Scientist: The target is an RraA family protein from Aliarcobacter butzleri: MVTLKLDKSNWQLLEILRDEDGEGKIVVVDNSEEFFGVVGDKLMTFAKNNNWKAIILNGYVRDIDETKNIDVGLFAIGTCPLRNFEKTESFRDVKLNFGGVTFNSGDYLYADNDGVIVSKDKLL

The starting binder is a nanobody, numbered sequentially: QVQLQESGGGLVQAGGSLRLSCAASGNTSGIDQWGWYRQAPGKEREFVAGIKGGYTEYADSVKGRFTISRDNAKNTVYLQMNSLKPEDTAVYYCAAALKYEFDAYWGQGTQVTVSS

Folding the sequences together gives this model.
Amino acid sequence: MVTLKLDKSNWQLLEILRDEDGEGKIVVVDNSEEFFGVVGDKLMTFAKNNNWKAIILNGYVRDIDETKNIDVGLFAIGTCPLRNFEKTESFRDVKLNFGGVTFNSGDYLYADNDGVIVSKDKLL
Amino acid sequence: QVQLQESGGGLVQAGGSLRLSCAASGNTSGIDQWGWYRQAPGKEREFVAGIKGGYTEYADSVKGRFTISRDNAKNTVYLQMNSLKPEDTAVYYCAAALKYEFDAYWGQGTQVTVSS
Repeated sequence: MVTLKLDKSNWQLLEILRDEDGEGKIVVVDNSEEFFGVVGDKLMTFAKNNNWKAIILNGYVRDIDETKNIDVGLFAIGTCPLRNFEKTESFRDVKLNFGGVTFNSGDYLYADNDGVIVSKDKLL
Repeated sequence: QVQLQESGGGLVQAGGSLRLSCAASGNTSGIDQWGWYRQAPGKEREFVAGIKGGYTEYADSVKGRFTISRDNAKNTVYLQMNSLKPEDTAVYYCAAALKYEFDAYWGQGTQVTVSS
């Protein structure tokens, strides 16, 4: 997995999803539950095109009618149609803590409707 | 390309009201979202209010006091500011974005000063 800490702005998430090969990978994003849509149809399209498995977001999504048809896993706390226009500093490959789970870059994540399991070792 | 021009700033006493306007010119048909931001001296620019379609959202510090609205026929967005406080003193910026362009267009800003 790749971890990313945002502060209301998604510009570095856009660059990761657009510019990197996502094969066999997920991205875990902590936006501190800030009420801005940080993932929409454009980012989900990039994620599909680069073979990203899923996006796990401590934050909000937008463009649900478009994004629900894109075959990439998307986990979020809710929806917000608005995005933040201000580019802010963000931090990649940092330790994240939300939803009672600790996330480290390079760890493996397994998710279903009941919850999330993180392991340093590949289990499957 | 979009150009934005703010107006309506000025000096107002605490508890007073002020209405900001932002007119867009140029290729305005693609604007998806409008916003108001503000920057106090020595602070980072912060979100104040946003509008997209019929949906509006506000920073917690201004909820119940500020109202964003728009007039699509005039390509104009407004910020009605009521119950103003000295901490609302800032340069207020209008911003607008097209749906698929990451970078927003920004106005030059208008000064709002709230005296105690």

Colleague: Every structure and effect we discuss comes from computed predictions of the interface, not from measurements.

Scientist: The first trial combines G35F in CDR1 with L98R and Y100E in CDR3. G35 and L98 graze target F85 and R83, while Y100 hydrogen-bonds to target D41 and K42. Does the binder attach better?

Colleague: No, it is predicted to attach far less well, with no reliable pose. Phenylalanine may crowd the glycine's spot, but the replacements can't be judged separately.

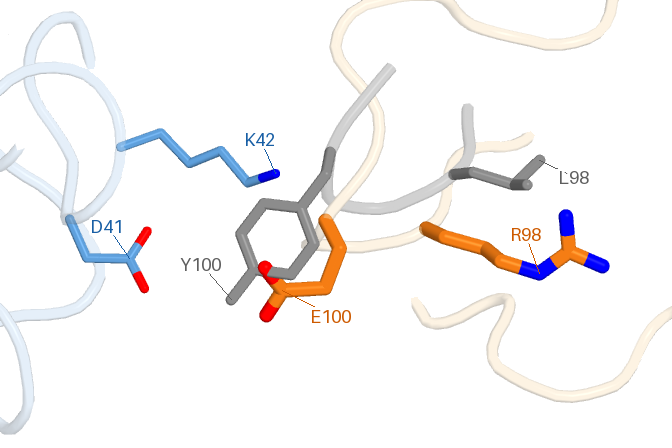
Y100E and L98R near target D41 and K42, with old side chains gray, new ones orange and target residues blue. In every panel, a dashed line is a polar contact in that particular model; the text follows the consensus of the predictions, so the two can differ.

Scientist: In CDR2, K52 salt-bridges target D63, hydrogen-bonds to P81's backbone and packs on P81 and L82, near the like-charged R62. How does binding shift with K52R?

Colleague: Upward, in the prediction, so this becomes the incumbent. Arginine keeps those contacts except the P81 packing. Binder Q33 gains a hydrogen bond to target R62, while Y100 loses its bond to D41. The broader charged group may organize this polar patch better.

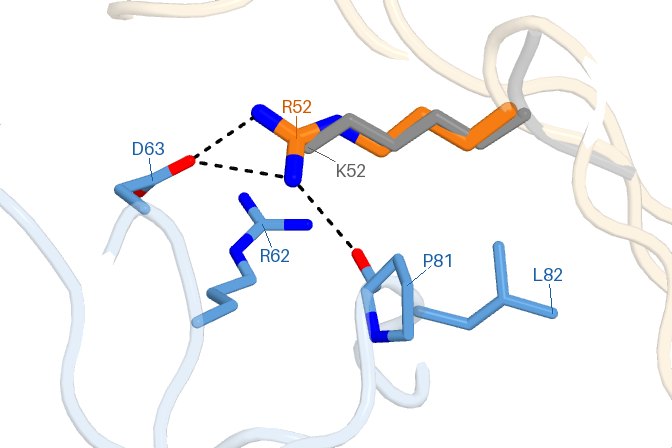
K52R with target R62, D63, P81 and L82.

Scientist: D32 in CDR1 and G50 in CDR2 brush target R62 and L82, and E57 in CDR2 rests on target F35. Is binding better or worse after D32F, G50D and E57N?

Colleague: Much worse, as modelled, and the pose is uncertain. A charge beside the greasy L82 could be costly, though nothing isolates it.

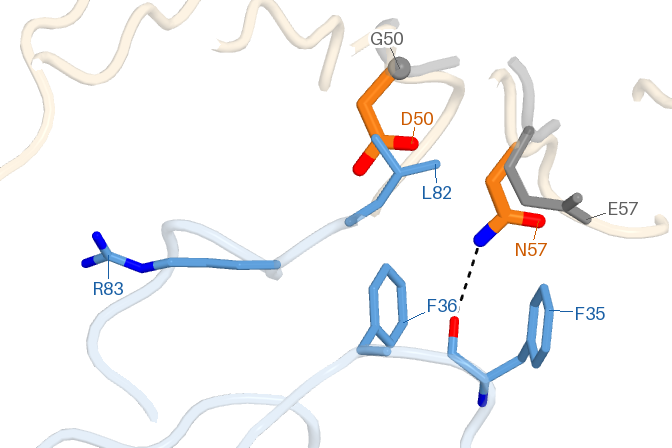
E57N and G50D near target F35, F36, L82 and R83.

Scientist: Next come G35K, E57G and, in CDR3, D103F. G35 skims target F85, E57 meets F35 and D103 salt-bridges K87. Would dropping this variant mean missing a better binder?

Colleague: No, predicted binding declines steeply, with no dependable pose. Phenylalanine cannot make that salt bridge, and lysine may not fit beside F85.

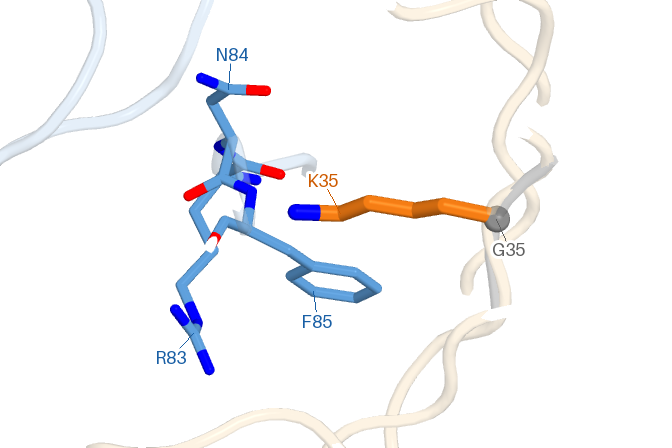
G35K laid onto the earlier pose, near target R83, N84 and F85.

Scientist: G50 and CDR3's K99 lie at the fringe of target L82 and D41. F102, also in CDR3, packs on target N10, W11, L14 and K87 and makes a backbone hydrogen bond to R83. Do G50N, K99P and F102L improve attachment?

Colleague: No, it is predicted to weaken. Without a trustworthy pose, I can't tell whether crowding, a bent loop or the lost ring matters most.

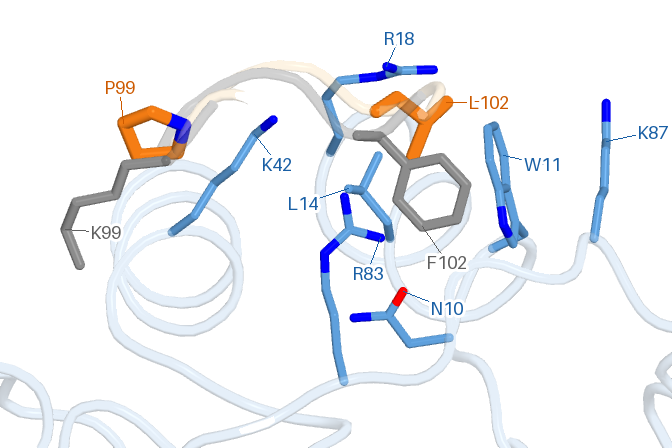
F102L and K99P near target N10, W11, L14, K42 and R83.

Scientist: A104 in CDR3 sits against target F85. Does A104P shift binding?

Colleague: It shifts upward in the model, and we carry it forward. Proline touches both target W11 and F85. Binder D103 trades its K87 salt bridge for a hydrogen bond to W11, and F102 leaves K87. Proline's ring probably suits the two aromatics and may stiffen the loop.

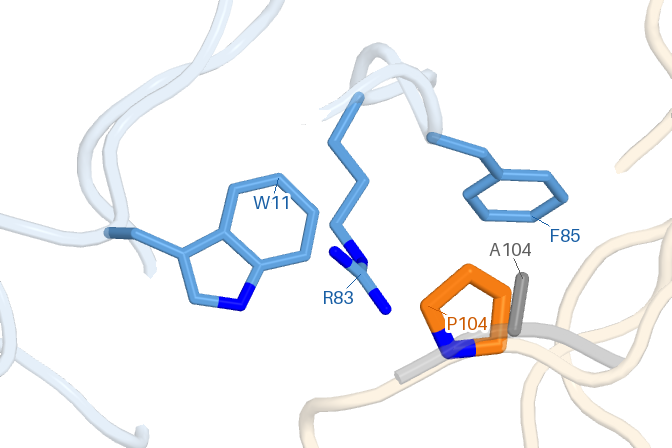
A104P with target W11, R83 and F85.

Scientist: Within CDR3, A95 contacts target F85, Y100's backbone bonds to K42, and P104 touches W11 and F85. Better or worse after A95G, Y100H and P104W?

Colleague: Far worse, the prediction says, with no convincing pose. Glycine removes a packing methyl and tryptophan may be too big, but their shares are unknown.

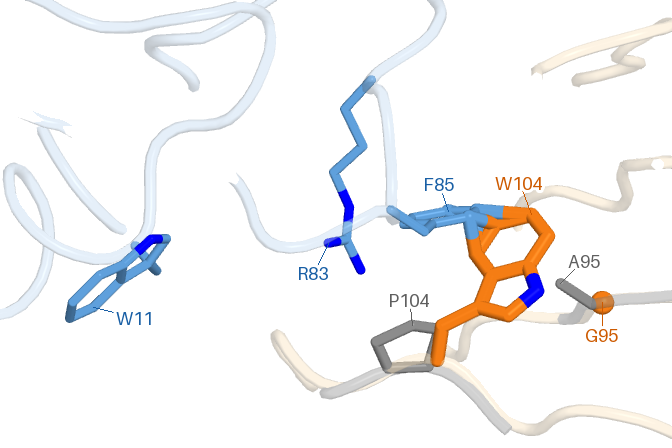
P104W and A95G near target W11, R83 and F85.

Scientist: E57 leans on target F35. Would I miss a better binder by skipping E57L?

Colleague: No, it should bind about the same. Leucine reaches target F35, F36 and L82, but binder Y55 loses L82, so packing may simply be redistributed.

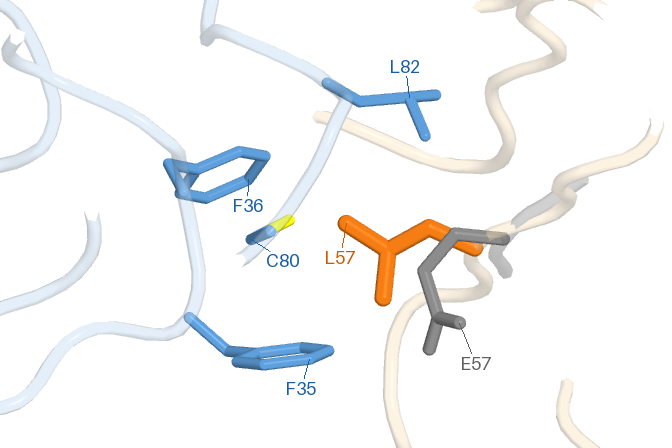
E57L with target F35, F36 and L82.

Scientist: F102 now packs on target N10, W11 and L14, with its backbone bonded to R83. Does F102I attach better?

Colleague: No, less well in the model. Isoleucine keeps W11, L14 and the backbone bond and trades N10 for K42, while binder D103 loses its bond to W11. In this incumbent, the flat ring seems to fit better.

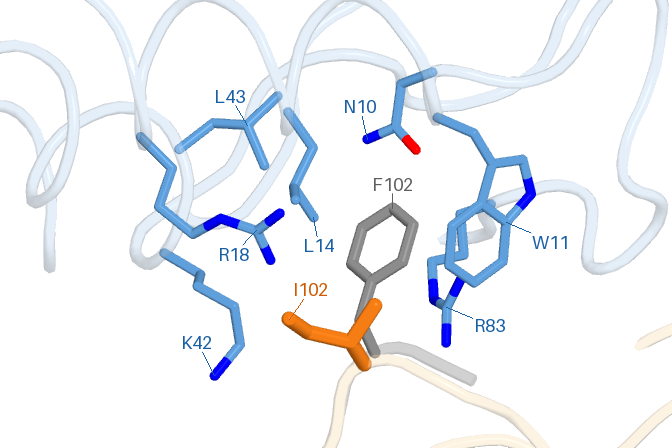
F102I with target N10, W11, L14, K42 and R83.

Scientist: D32 grazes target R62, R52 engages R62, D63, P81 and L82, and CDR3's A97 touches F85. How does binding shift with D32K, R52K and A97P?

Colleague: Sharply downward, as computed, and no pose is credible. A new positive charge near target R62 might repel, and proline might distort CDR3.

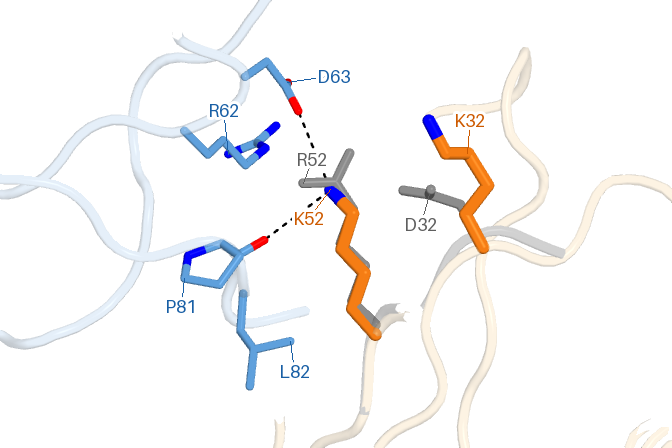
R52K and D32K near target R62, D63, P81 and L82.

Scientist: D103 hydrogen-bonds to target W11. Is D103N better or worse?

Colleague: Neither, it is expected to be similar. Asparagine keeps the bond, which apparently needs no charge.

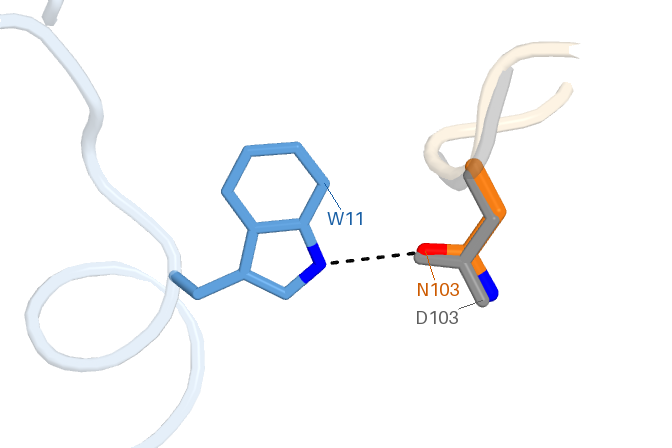
D103N with target W11.

Scientist: R52 packs on target R62 and L82, pairs with D63 and bonds to P81's backbone. If I set aside R52K alone, do I miss an improvement?

Colleague: No, predicted binding declines. Lysine keeps D63, P81 and L82, but the packing on R62 goes, as does binder Q33's bond to it. That mirrors the earlier gain and suggests arginine offers more than charge.

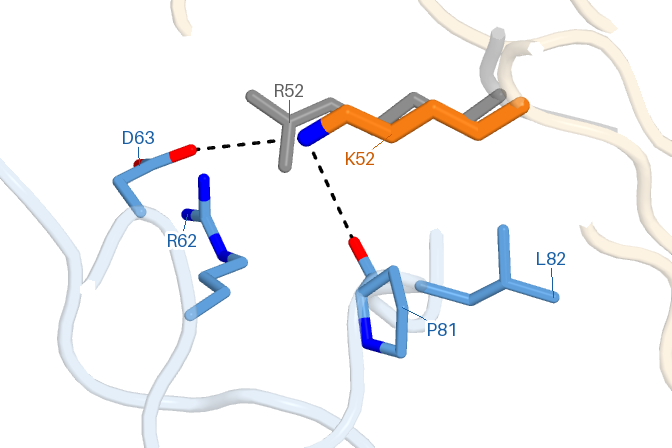
R52K with target R62, D63, P81 and L82.

Scientist: Back to F102, against target N10, W11 and L14. Does F102T attach better?

Colleague: No, modelled attachment is weaker. Threonine keeps W11 and the R83 backbone bond and hydrogen-bonds to K42, but gives up N10 and L14. Binder D103 also loses W11. Although framework Y37 and W106 gain target E86, a small polar residue probably covers too little here.

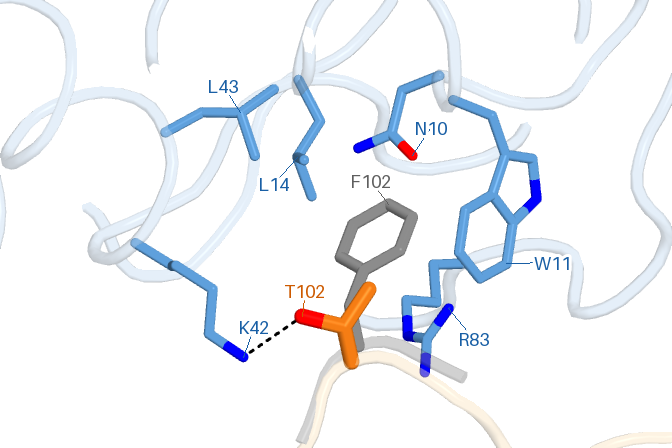
F102T with target N10, W11, L14 and K42.

Scientist: Q33 in CDR1 hydrogen-bonds to target R62 and R83's backbone, and packs on L82 and F85. What does Q33Y do to binding?

Colleague: The prediction shifts far downward, leaving no reliable pose. A rigid ring probably can't reproduce glutamine's bonds in that space.

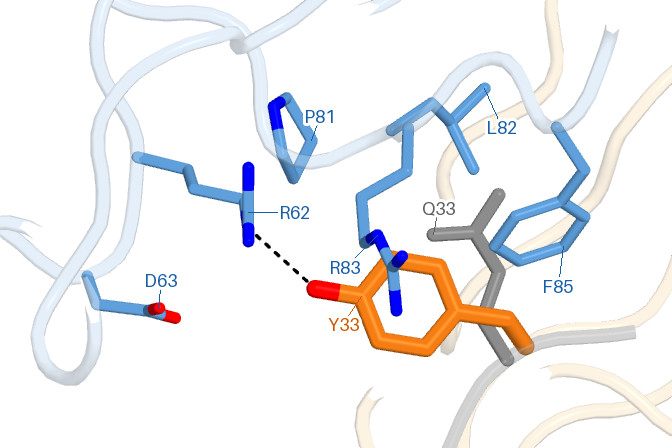
Q33Y near target R62, L82, R83 and F85.

Scientist: G50 only just reaches target L82. Better or worse with G50K alone?

Colleague: Much worse, by prediction, with the placement unresolved. Every variant replacing this glycine so far fares worse, so there may be little room for a side chain, at least a polar one.

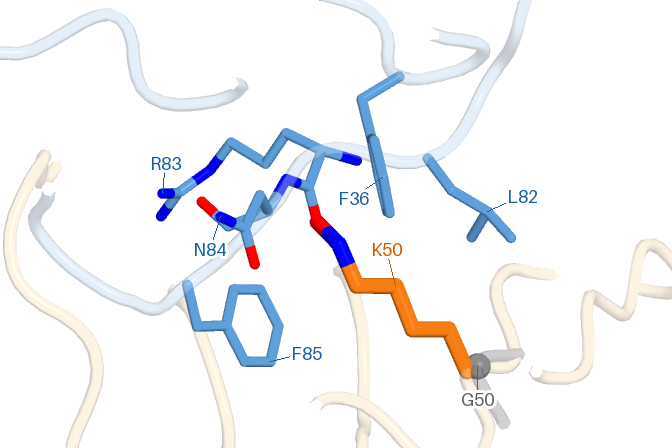
G50K near target F36, L82, R83 and N84.

Scientist: Take E57L, F102I and D103E together. E57 touches target F35, F102 covers N10, W11 and L14, and D103 bonds to W11. Would dropping this lose a better binder?

Colleague: No, computed binding is about the same. L57 adds target F36 and L82, I102 swaps N10 for K42, and E103 packs on W11 and salt-bridges K87. Since F102I alone is worse and E57L neutral, the longer acid may be compensating.

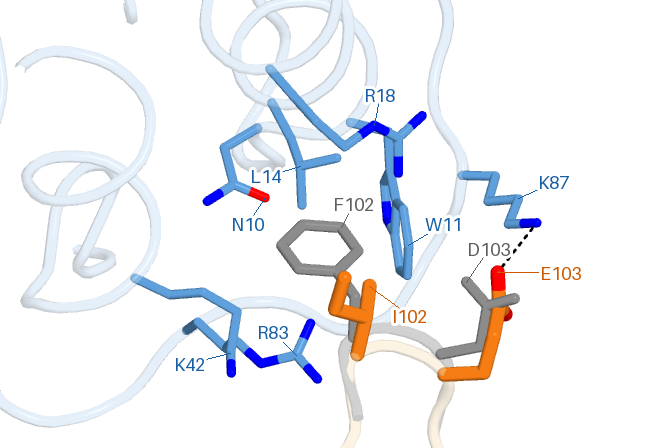
F102I and D103E with target W11, L14, K42 and K87.

Scientist: Y55 in CDR2 packs on target P81 and L82, A97 on F85, and D103 bonds to W11. Do Y55F, A97E and D103E give better attachment?

Colleague: Yes, it is predicted to attach better, and all three enter the incumbent. F55 adds target F35. E97 keeps F85 and salt-bridges K42, R62 and R83, while E103 packs on W11 and pairs with K87. Binder L98 gains a backbone bond to K42, and Y37 trades its N84 bond for packing on E86. Acids plausibly suit this positive surface, but no single replacement can take the credit.

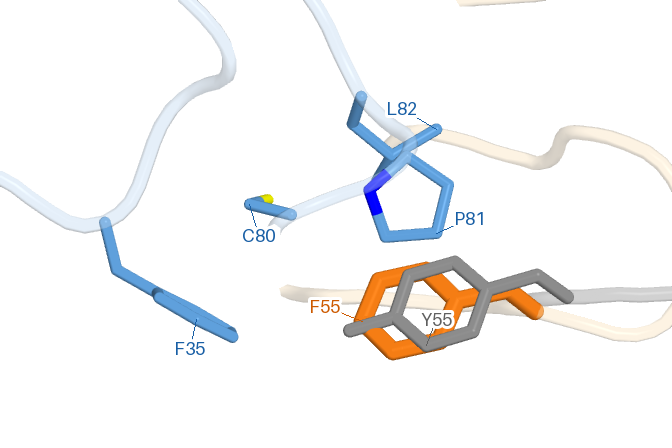
Y55F with target F35, P81 and L82.

Scientist: In this incumbent, F102 packs on target N10, W11, L14, L43 and R83. How does F102I shift binding now?

Colleague: It is predicted to stay level. Isoleucine packs on target L14 and F46 and keeps the R83 backbone bond. Binder R45 and W106 lose target E86, while F47 gains a backbone bond to it. The contacts don't explain this tolerance, though both variants that accept isoleucine carry E103.

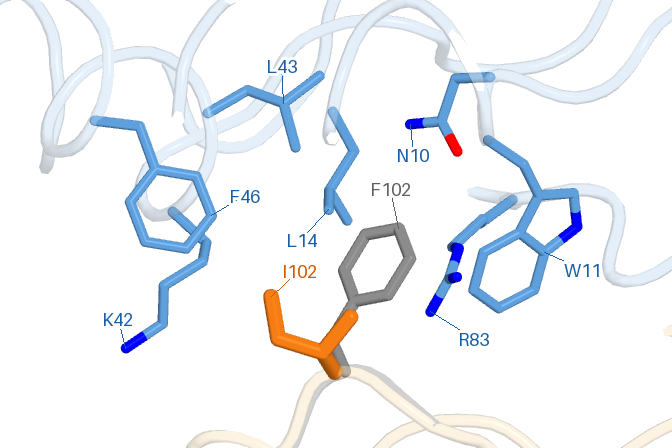
F102I with target W11, L14, F46 and R83.

Scientist: E57 still rests on target F35. Is E57L better or worse here?

Colleague: Neither, it should be similar. Leucine again adds target F36 and L82, and binder R52 picks up L82. Extra contact here apparently buys little.

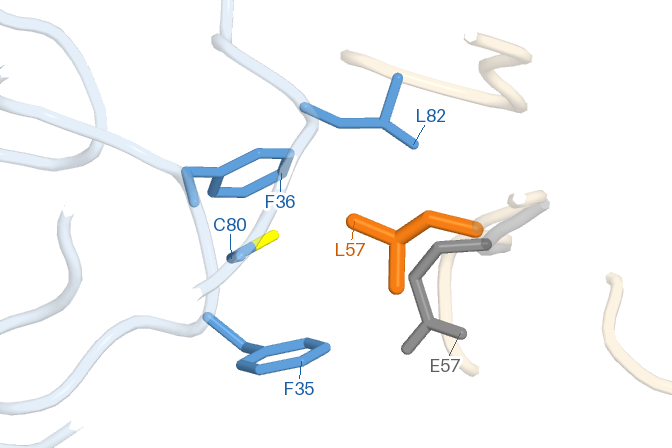
E57L with target F35, F36 and L82.

Scientist: Which design is best overall?

Colleague: The incumbent carrying K52R, Y55F, A97E, D103E and A104P: QVQLQESGGGLVQAGGSLRLSCAASGNTSGIDQWGWYRQAPGKEREFVAGIRGGFTEYADSVKGRFTISRDNAKNTVYLQMNSLKPEDTAVYYCAAELKYEFEPYWGQGTQVTVSS

It is predicted to bind far better than the start, with a moderately confident interface.

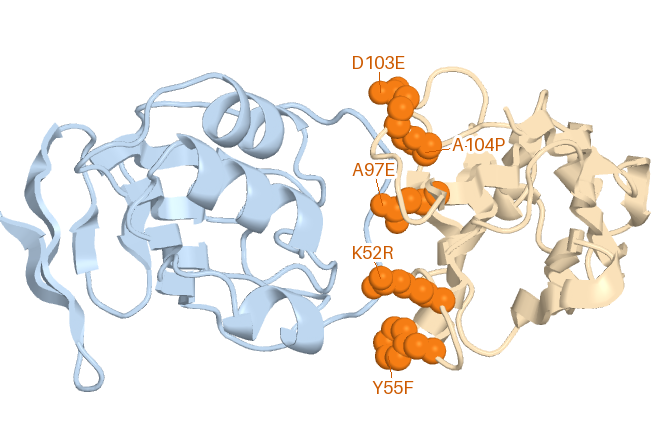
The final complex, target pale blue and binder pale orange, with side chains that differ from the start as orange spheres.

Scientist: What does this target want from a binder?

Colleague: The predictions favor close packing around target F85, supplied by binder Q33, Y37, A95, E97, P104 and W106, with proline at 104 also reaching target W11. They favor glutamine at 33 and arginine at 52 for the target's R62 and D63 patch. Acids at 97 and 103 face the target's positive residues, and phenylalanine at 55 covers its F35, P81 and L82, though those three are supported only as a group. At 102, phenylalanine is the safest partner for target W11 and L14, with isoleucine tolerated in some backgrounds. Position 57 accepts glutamate or leucine.

They disfavor tyrosine at 33, lysine at 50 or 52, and threonine at 102. Keeping the glycines at 35 and 50 looks prudent, although the evidence at 35 comes only from combined replacements.